Researcher: Let's begin with the starting design and how it sits. The target is a DUF3467 domain-containing protein from Chlorobiaceae, and the binder is a 90-residue helical miniprotein.
Target sequence: MQYQENSNPIHLEEKDMQTIYADGIANMLLVDGVVRFDLVNVTSVEKDKEPNVRSNATVALSLPAVIRIQDQLTKMIDKMVEDGILTKNNPAAN
Starting binder sequence: MSSDEKARTALILAIFTVADEVLNAAQSNDDSKKILRSYDKGFSELLEEAKDSKGMRRFFKRVLEKLLERVKDHPKHAKIVRKHIKRLEQ

A model of the two together, with the target as the first chain:
């Protein structure tokens, strides 16, 4: 059981969407008005061994979509800070 | 994941972030001193964080070697990338 949150999802037409987990992004570049990047996982971080990183998907976004996504993420992060879930500026420094 | 493993993961992701900054600057033909200094400093900080791990230094060098292939037509960017490859070699 992954989670038991009651949700009221926005109606989406794509019923076979996949969940892709990523630790971060890499290879971000703007070409002809499209921003492309890889969704990457760090799969091995053992001390004294070379890390292993895997690309799980490539994402392509129009430039307006990037701007809208940035805004959506900023609002979500600001809410997390307001709710005490996240500290935006490390409070150990003041 | 342990605190050390989280730190190594963050370092790996930061290496990719700075490498992408170089690619975007090269693609834009932006070789201003401000941009060059900024990511040169970023690579130096990442080298310091990686200094105690031969595996991380090897990974970092591989990332820079691939980056160099992509920016070798941009002399000022390539120069900085080569500098940090040499620093990772000792």
């Amino acid at each position: 059981m992954q989670y038991q949150e009651n949700s009221n999802p926005i109606h989406l037409e794509e019923k076979d969407m996949q969940t892709i987990y990523a630790d971060g992004i890499a290879n971000m570049l703007l070409v002809d008005g499209v921003v492309r990047f890889d969704l990457v996982n760090v799969t091995s971080v053992e001390k004294d061994k070379e890390p292993n990183v895997r690309s799980n998907a490539t994402v392509a976004l129009s430039l307006p979509a990037v701007i809208r996504i940035q805004d959506q993420l900023t609002k979500m992060i600001d809410k997390m800070v307001e709710d005490g879930i996240l500290t935006k500026n490390n409070p150990a420094a003041n | 994941m342990s605190s050390d493993e989280k730190a190594r993961t963050a370092l790996i992701l930061a290496i990719f972030t700075v490498a992408d900054e170089v690619l975007n600057a090269a693609q834009s033909n932006d070789d201003s001193k401000k941009i060059l200094r900024s990511y040169d400093k970023g690579f130096s900080e990442l080298l310091e964080e990686a200094k105690d791990s031969k595996g991380m230094r090897r990974f970092f060098k591989r990332v820079l070697e691939k980056l160099l292939e992509r920016v070798k037509d941009h002399p000022k960017h390539a120069k900085i990338v080569r500098k940090h490859i040499k620093r990772l070699e000792q």
What holds the two together?

Modeller: Mostly the binder's helix 1, with help from helix 3. On helix 1, Thr9, Ile12, Leu13 and Phe16 lie over a greasy patch of the target that includes Val42, Pro51, Ala26 and Val53. Further along, binder Asp20, Asn24 and Gln27 hydrogen-bond to the backbone of target residues Asn27, Met28 and Leu30. At the other end, binder Arg8 does the same to Val45. From helix 3, binder Phe59 covers target Glu50, Pro51 and Val53, while Arg62 forms a salt bridge with Glu50. Both the poses and the verdicts on binding here come from structure prediction; nobody has measured them.

Researcher: The starting design is the reference, then. What does the mutant with Ile12 to Tyr, Leu13 to Asn and Asp20 to Phe do to the binder's affinity for the target?

Modeller: Lowers it, by a large predicted margin, so the reference stays. The model no longer settles on a placement, so the new contacts can't be read. In the reference, Ile12 touches target Val42 and Pro51, Leu13 touches Asp23 and Gly24, and Asp20 holds the Asn27-Met28 backbone. Phe can't replace Asp20's hydrogen bonds, which may be part of the trouble, but the three changes can't be separated.

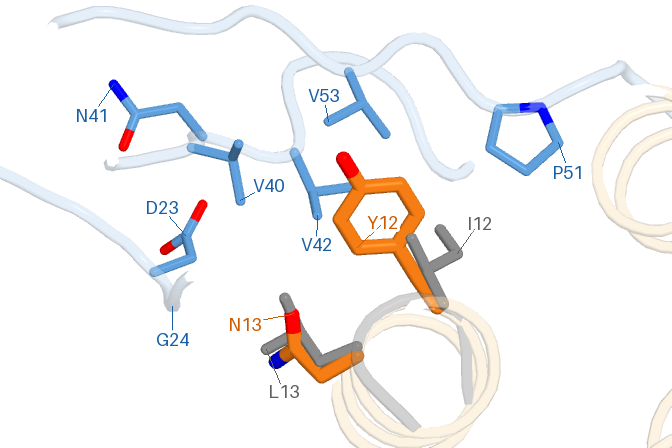
Binder changes Ile12 to Tyr and Leu13 to Asn, with old side chains gray, new ones orange, and target residues Asp23, Gly24, Val40, Asn41, Val42, Pro51 and Val53 blue. Here and below, any dashes link polar atoms that lie close in one sampled model; the text counts only contacts that most of the models share.

Researcher: Does combining Leu13 to Ile, Gln27 to Asp and Phe59 to Leu hurt or help the binder's binding to the target?

Modeller: Hurts, and the predicted loss is large. The reference is unchanged. Again there is no trustworthy pose to compare. Before the changes, Leu13 meets target Asp23 and Gly24, Gln27 meets Leu29 and Leu30, and Phe59 covers Glu50, Pro51 and Val53. Losing the aromatic ring at 59 may contribute, though this mutant alone can't show it.

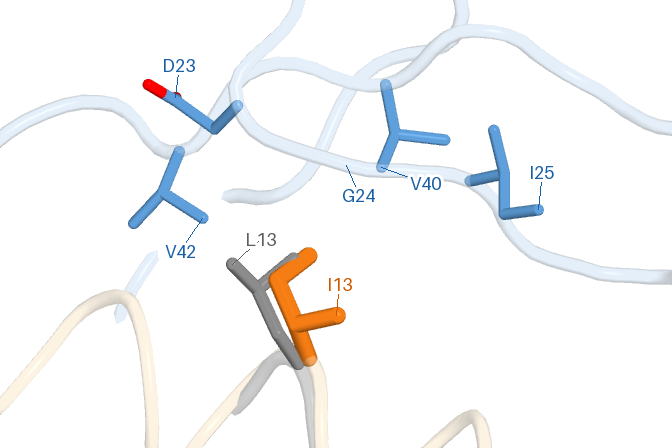
Binder change Leu13 to Ile, beside target residues Asp23, Gly24, Ile25, Val40 and Val42.

Researcher: Hey, Glu5 to Asp, Arg58 to Thr and Arg62 to Lys: good idea or bad idea for binding?

Modeller: Neither, really. Predicted binding holds about steady, and the reference stays. Asp5 still touches target Val45, and position 58 only grazes Glu50 before and after. Lys62 keeps the salt bridge with Glu50, presumably because it carries the same positive charge as Arg.

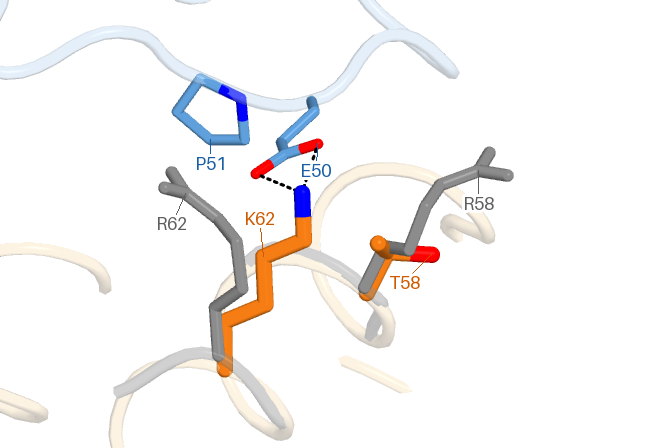
Binder changes Arg62 to Lys and Arg58 to Thr, near target residues Glu50 and Pro51.

Researcher: What does Arg70 to Gln, near the end of helix 3, do to affinity?

Modeller: Nothing meaningful; modelled affinity holds steady and the reference is kept. Arg70 only brushes target Asn27 and Leu29, and Gln70 loses even that. With so little contact to begin with, there was probably little to lose.

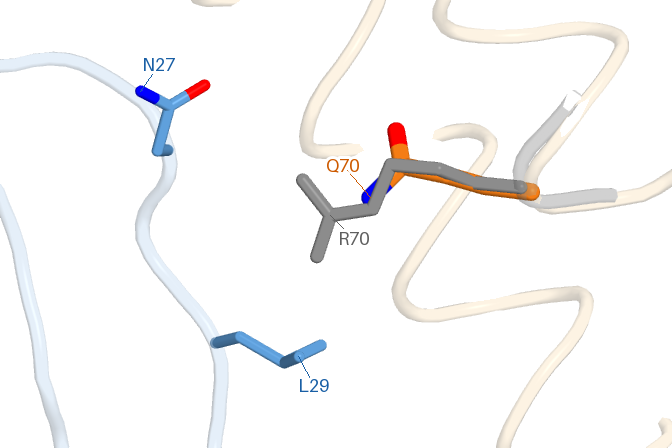
Binder change Arg70 to Gln, near target residues Asn27 and Leu29.

Researcher: Say whether Ile12 to Val helps or hurts.

Modeller: Helps: binding is predicted to be better, and this mutant becomes the reference. Val12 still touches target Val42 and Pro51, the same pair Ile12 met. The slightly smaller side chain may simply fit better there. Nearby, unchanged Leu13 now reaches Val42 and Leu23 reaches Leu29.

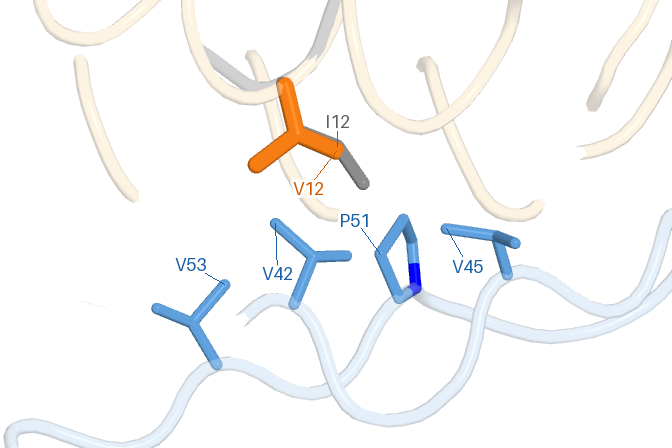
Binder change Ile12 to Val, beside target residues Val42, Val45, Pro51 and Val53.

Researcher: With Val12 in place, is Phe59 to Val a good idea or a bad one?

Modeller: Bad idea; predicted binding drops a long way, and the reference stands. This is a single change, so the loss belongs to position 59. Val59 still touches target Glu50 and Pro51 but no longer reaches Val53, probably because it is smaller and has no ring. New contacts from binder Arg8 to Glu46 and Arg58 to Glu50 don't make up for it.

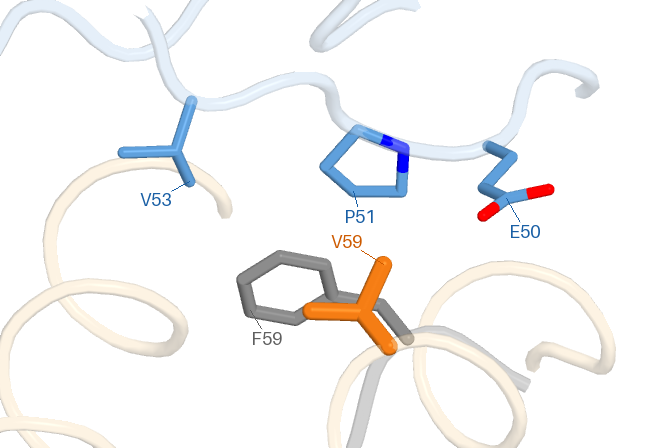
Binder change Phe59 to Val, beside target residues Glu50, Pro51 and Val53.

Researcher: And Leu23 to Gln, Phe59 to Asn and Arg70 to Gln together: what happens to affinity?

Modeller: The prediction lowers it sharply, leaving the reference as it was. No reliable pose survives. Leu23 had been touching target Leu29, and Phe59 its usual trio of Glu50, Pro51 and Val53. Two polar side chains now replace greasy ones, a likely cause. Arg70 to Gln was neutral by itself in the starting design.

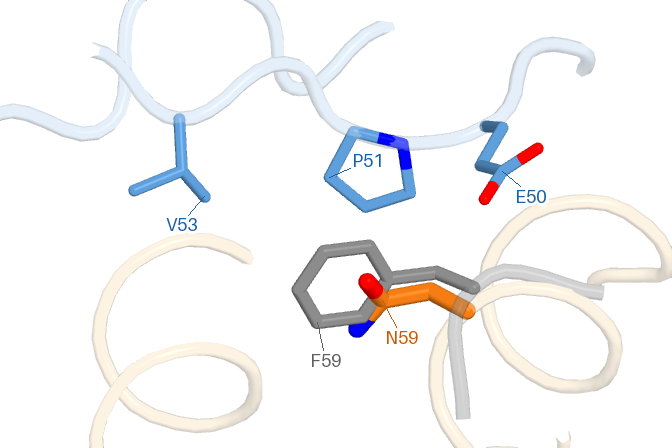
Binder change Phe59 to Asn, beside target residues Glu50, Pro51 and Val53.

Researcher: Do Glu5 to Asp, Arg8 to Lys and Phe59 to Met help or hurt as a set?

Modeller: They hurt: a plain predicted loss, with no new reference. Asp5 keeps its contact with target Val45. Lys8 also touches Val45, but gives up Arg8's hydrogen bond to that residue's backbone and its contact with Lys47. Met59 misses Val53, as Val59 did. The lack of an aromatic ring at 59 is a plausible reason, but Arg8 to Lys may share the blame.

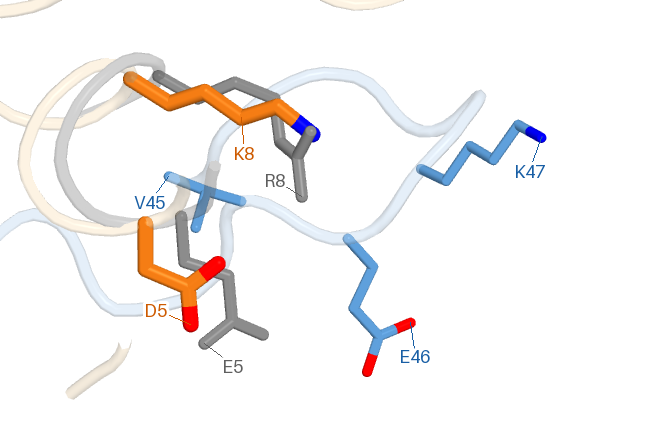
Binder changes Arg8 to Lys and Glu5 to Asp, near target residues Val45, Glu46 and Lys47.

Researcher: What about Lys66 to Arg on helix 3, good or bad for binding?

Modeller: Neither; computed binding is about the same, so the reference stays. Position 66 has no steady target contact with either residue, and the charge is unchanged. Gln27 loses its hydrogen bond to target Leu30 in this pose, with no visible penalty.

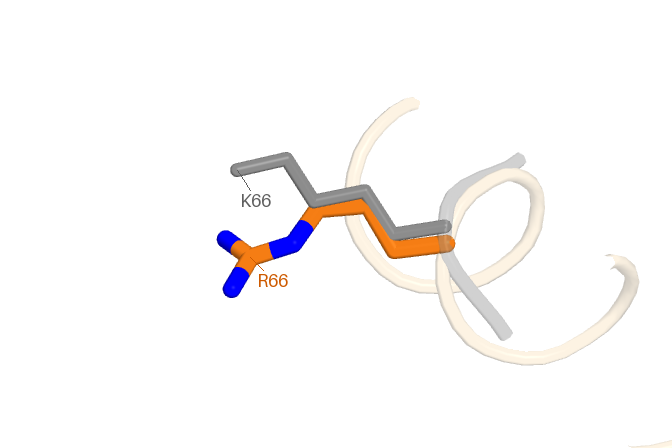
Binder change Lys66 to Arg, with no target residue close enough to be drawn.

Researcher: What do Thr9 to Val, Phe16 to Tyr and Asp30 to Asn do to affinity?

Modeller: Together they raise it, by a clear predicted step, and all three carry forward in a new reference. Val9 keeps target Val42 and adds Val45, which suits a greasy side chain among valines. Tyr16 holds the same Ala26 and Val53 as Phe16, and position 30, in a loop, touches nothing steadily. Val9 is the likeliest contributor, but the set doesn't prove it. Leu13 and Gln27 actually lose some contacts.

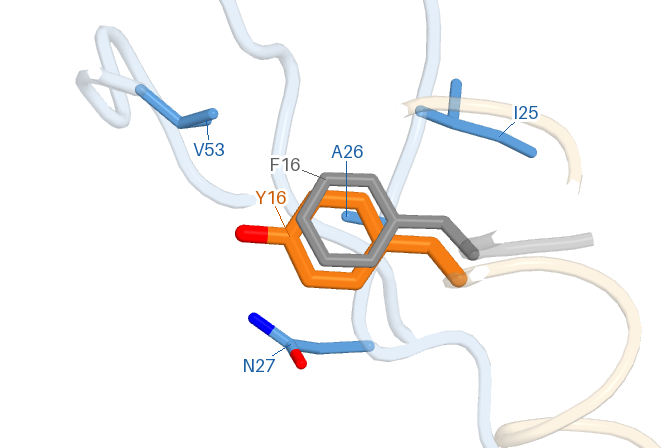
Binder change Phe16 to Tyr, beside target residues Ile25, Ala26, Asn27 and Val53.

Researcher: Does Ser3 to Ala, near the start of helix 1, help or hurt?

Modeller: Neither, by the prediction, and the reference is unchanged. Neither side chain has a steady contact with the target, which fits the flat result.

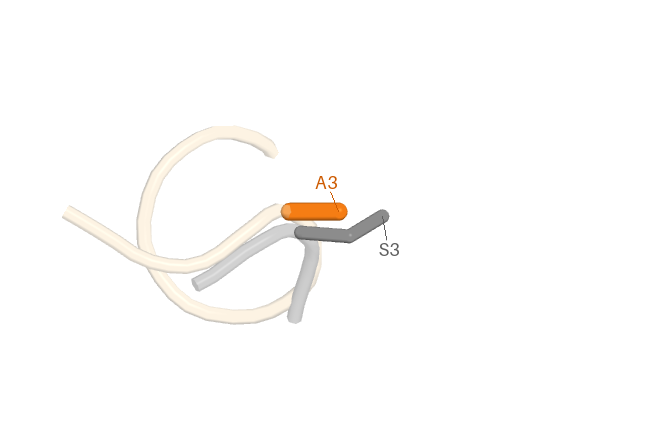
Binder change Ser3 to Ala, with no target residue close enough to be drawn.

Researcher: Tyr16 to Glu, Leu23 to Asp and Asn24 to Asp: good idea or bad?

Modeller: Bad idea; binding is predicted to fall steeply, and the reference holds. Glu16 only grazes target Val53, where Tyr16 covered Ala26 and Val53. Asp23 loses Leu29, and Asp24 loses Asn24's hydrogen bonds to the Met28 and Leu30 backbone. Unchanged Asp20 lets go of Asn27 and Met28 too. Acidic groups probably sit poorly against this greasy surface, though no single change can be blamed.

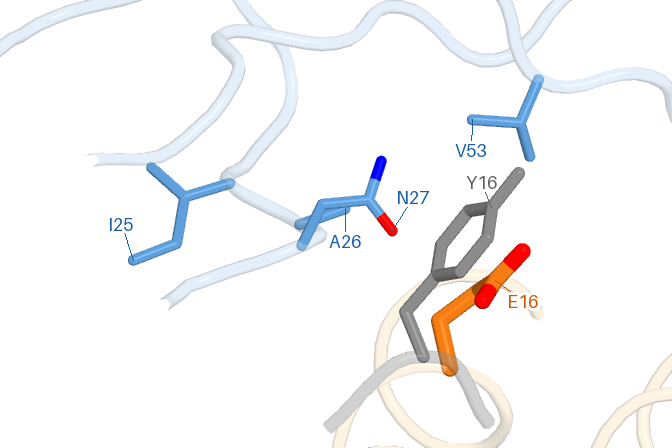
Binder change Tyr16 to Glu, beside target residues Ile25, Ala26, Asn27 and Val53.

Researcher: What is the effect on affinity of Glu21 to Gln, Asn29 to Gly and Ile35 to Thr?

Modeller: It rises, a plain gain in the prediction, and the trio joins the reference. None of these positions, on helix 1, in the loop and on helix 2, steadily touches the target before or after. The contacts don't explain the gain, nor which change earns it.

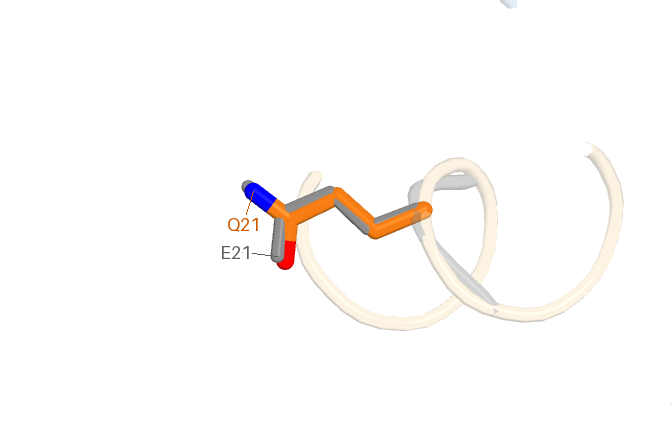
Binder change Glu21 to Gln, with no target residue close enough to be drawn.

Researcher: Does Asn24 to Gln help or hurt?

Modeller: Neither; expected binding stays about level, and the reference keeps Asn24. Gln24 loses the hydrogen bond to target Met28 but keeps the one to Leu30, and it touches both Leu29 and Leu30. The shared amide group likely explains why the swap is tolerated.

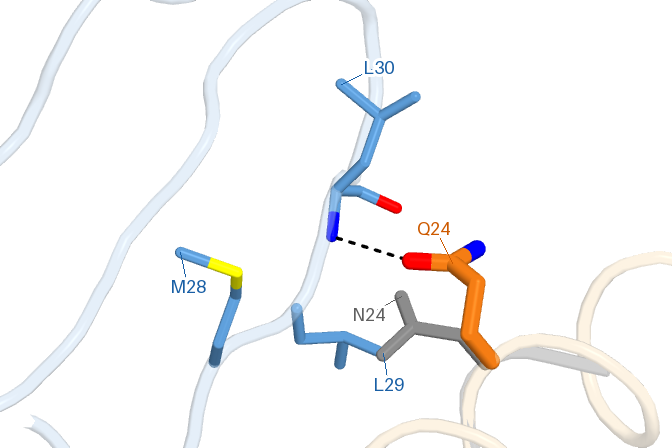
Binder change Asn24 to Gln, beside target residues Met28, Leu29 and Leu30.

Researcher: Glu5 to Thr, Val9 to Asp and Arg70 to Lys: good or bad for binding?

Modeller: Bad; the predicted drop is large and the reference stays. Thr5 loses target Val45. Asp9 keeps Val42 but loses Val45, and its negative charge now sits close to target Asp23. That repulsion is a likely cause, within a set that can't be split. Lys70 merely loses a faint brush with Leu29.

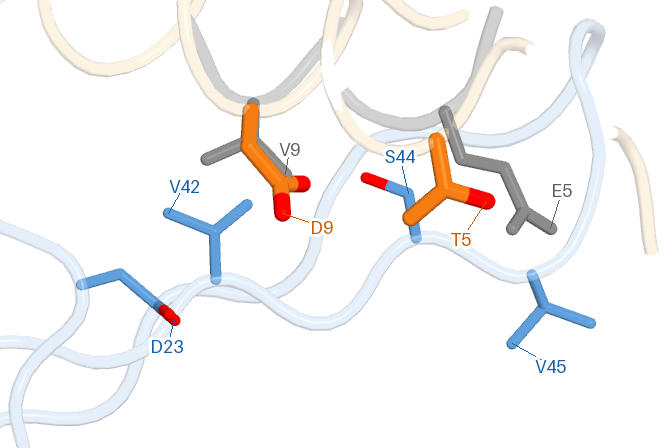
Binder changes Val9 to Asp and Glu5 to Thr, near target residues Asp23, Val42, Ser44 and Val45.

Researcher: And what do Arg8 to Leu, Asn24 to Val and Gln27 to Tyr do to affinity?

Modeller: They lower it greatly, according to the prediction, so the reference is retained. Leu8 touches target Val45 and Glu46 but can't make Arg8's hydrogen bond. Val24 touches Met28 but drops both of Asn24's hydrogen bonds. Tyr27 still meets Leu29. Losing polar side chains that held the target's backbone is the likeliest reason, with the shares unknown.

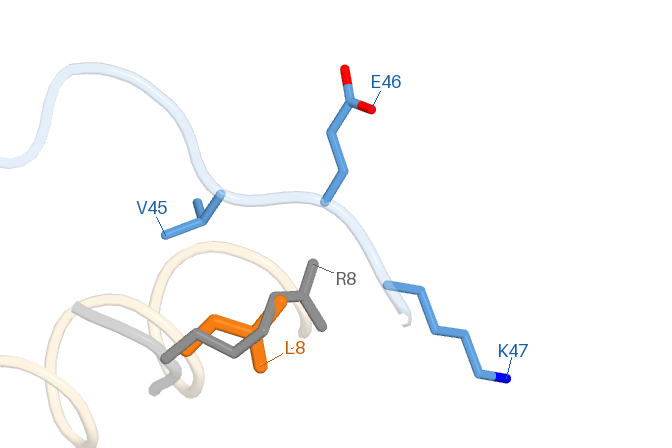
Binder change Arg8 to Leu, near target residues Val45, Glu46 and Lys47.

Researcher: That was the last mutant. Which design stands?

Modeller: The reference that took in Gln21, Gly29 and Thr35. It also carries Val9, Val12, Tyr16 and Asn30, and is predicted to bind far better than the starting design.
Final binder sequence: MSSDEKARVALVLAIYTVADQVLNAAQSGNDSKKTLRSYDKGFSELLEEAKDSKGMRRFFKRVLEKLLERVKDHPKHAKIVRKHIKRLEQ

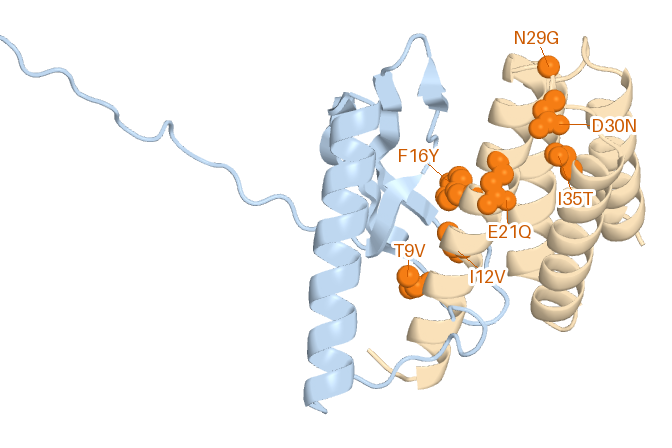
The whole final complex, target pale blue and binder pale orange, with side chains that differ from the start as orange spheres.

Researcher: So what does this target want from a binder?

Modeller: The predictions favor a greasy stripe on helix 1, edged by polar side chains. Val at 12 is the best-supported choice, since it was tested alone. Val at 9 and Tyr or Phe at 16 suit the target's valines and Ala26, while Asp at 9 and Glu at 16 appear only in losing sets. Leu at 13 and 23 looks worth keeping, as every set replacing either one lost.

For the target's backbone, keep Asp20 and Arg8, and an amide at 24, either Asn or Gln. On helix 3, Phe59 matters most: Val alone costs a great deal, and Leu, Asn and Met all came in losing sets. Position 62 wants a positive charge facing target Glu50, and Lys seems to serve as well as Arg.

Avoid acidic groups near target Asp23 or in the greasy stripe. Positions 3, 66 and 70 look forgiving. Changes away from the interface can still matter, as the gain from the 21, 29 and 35 set suggests, even when the contacts don't say why.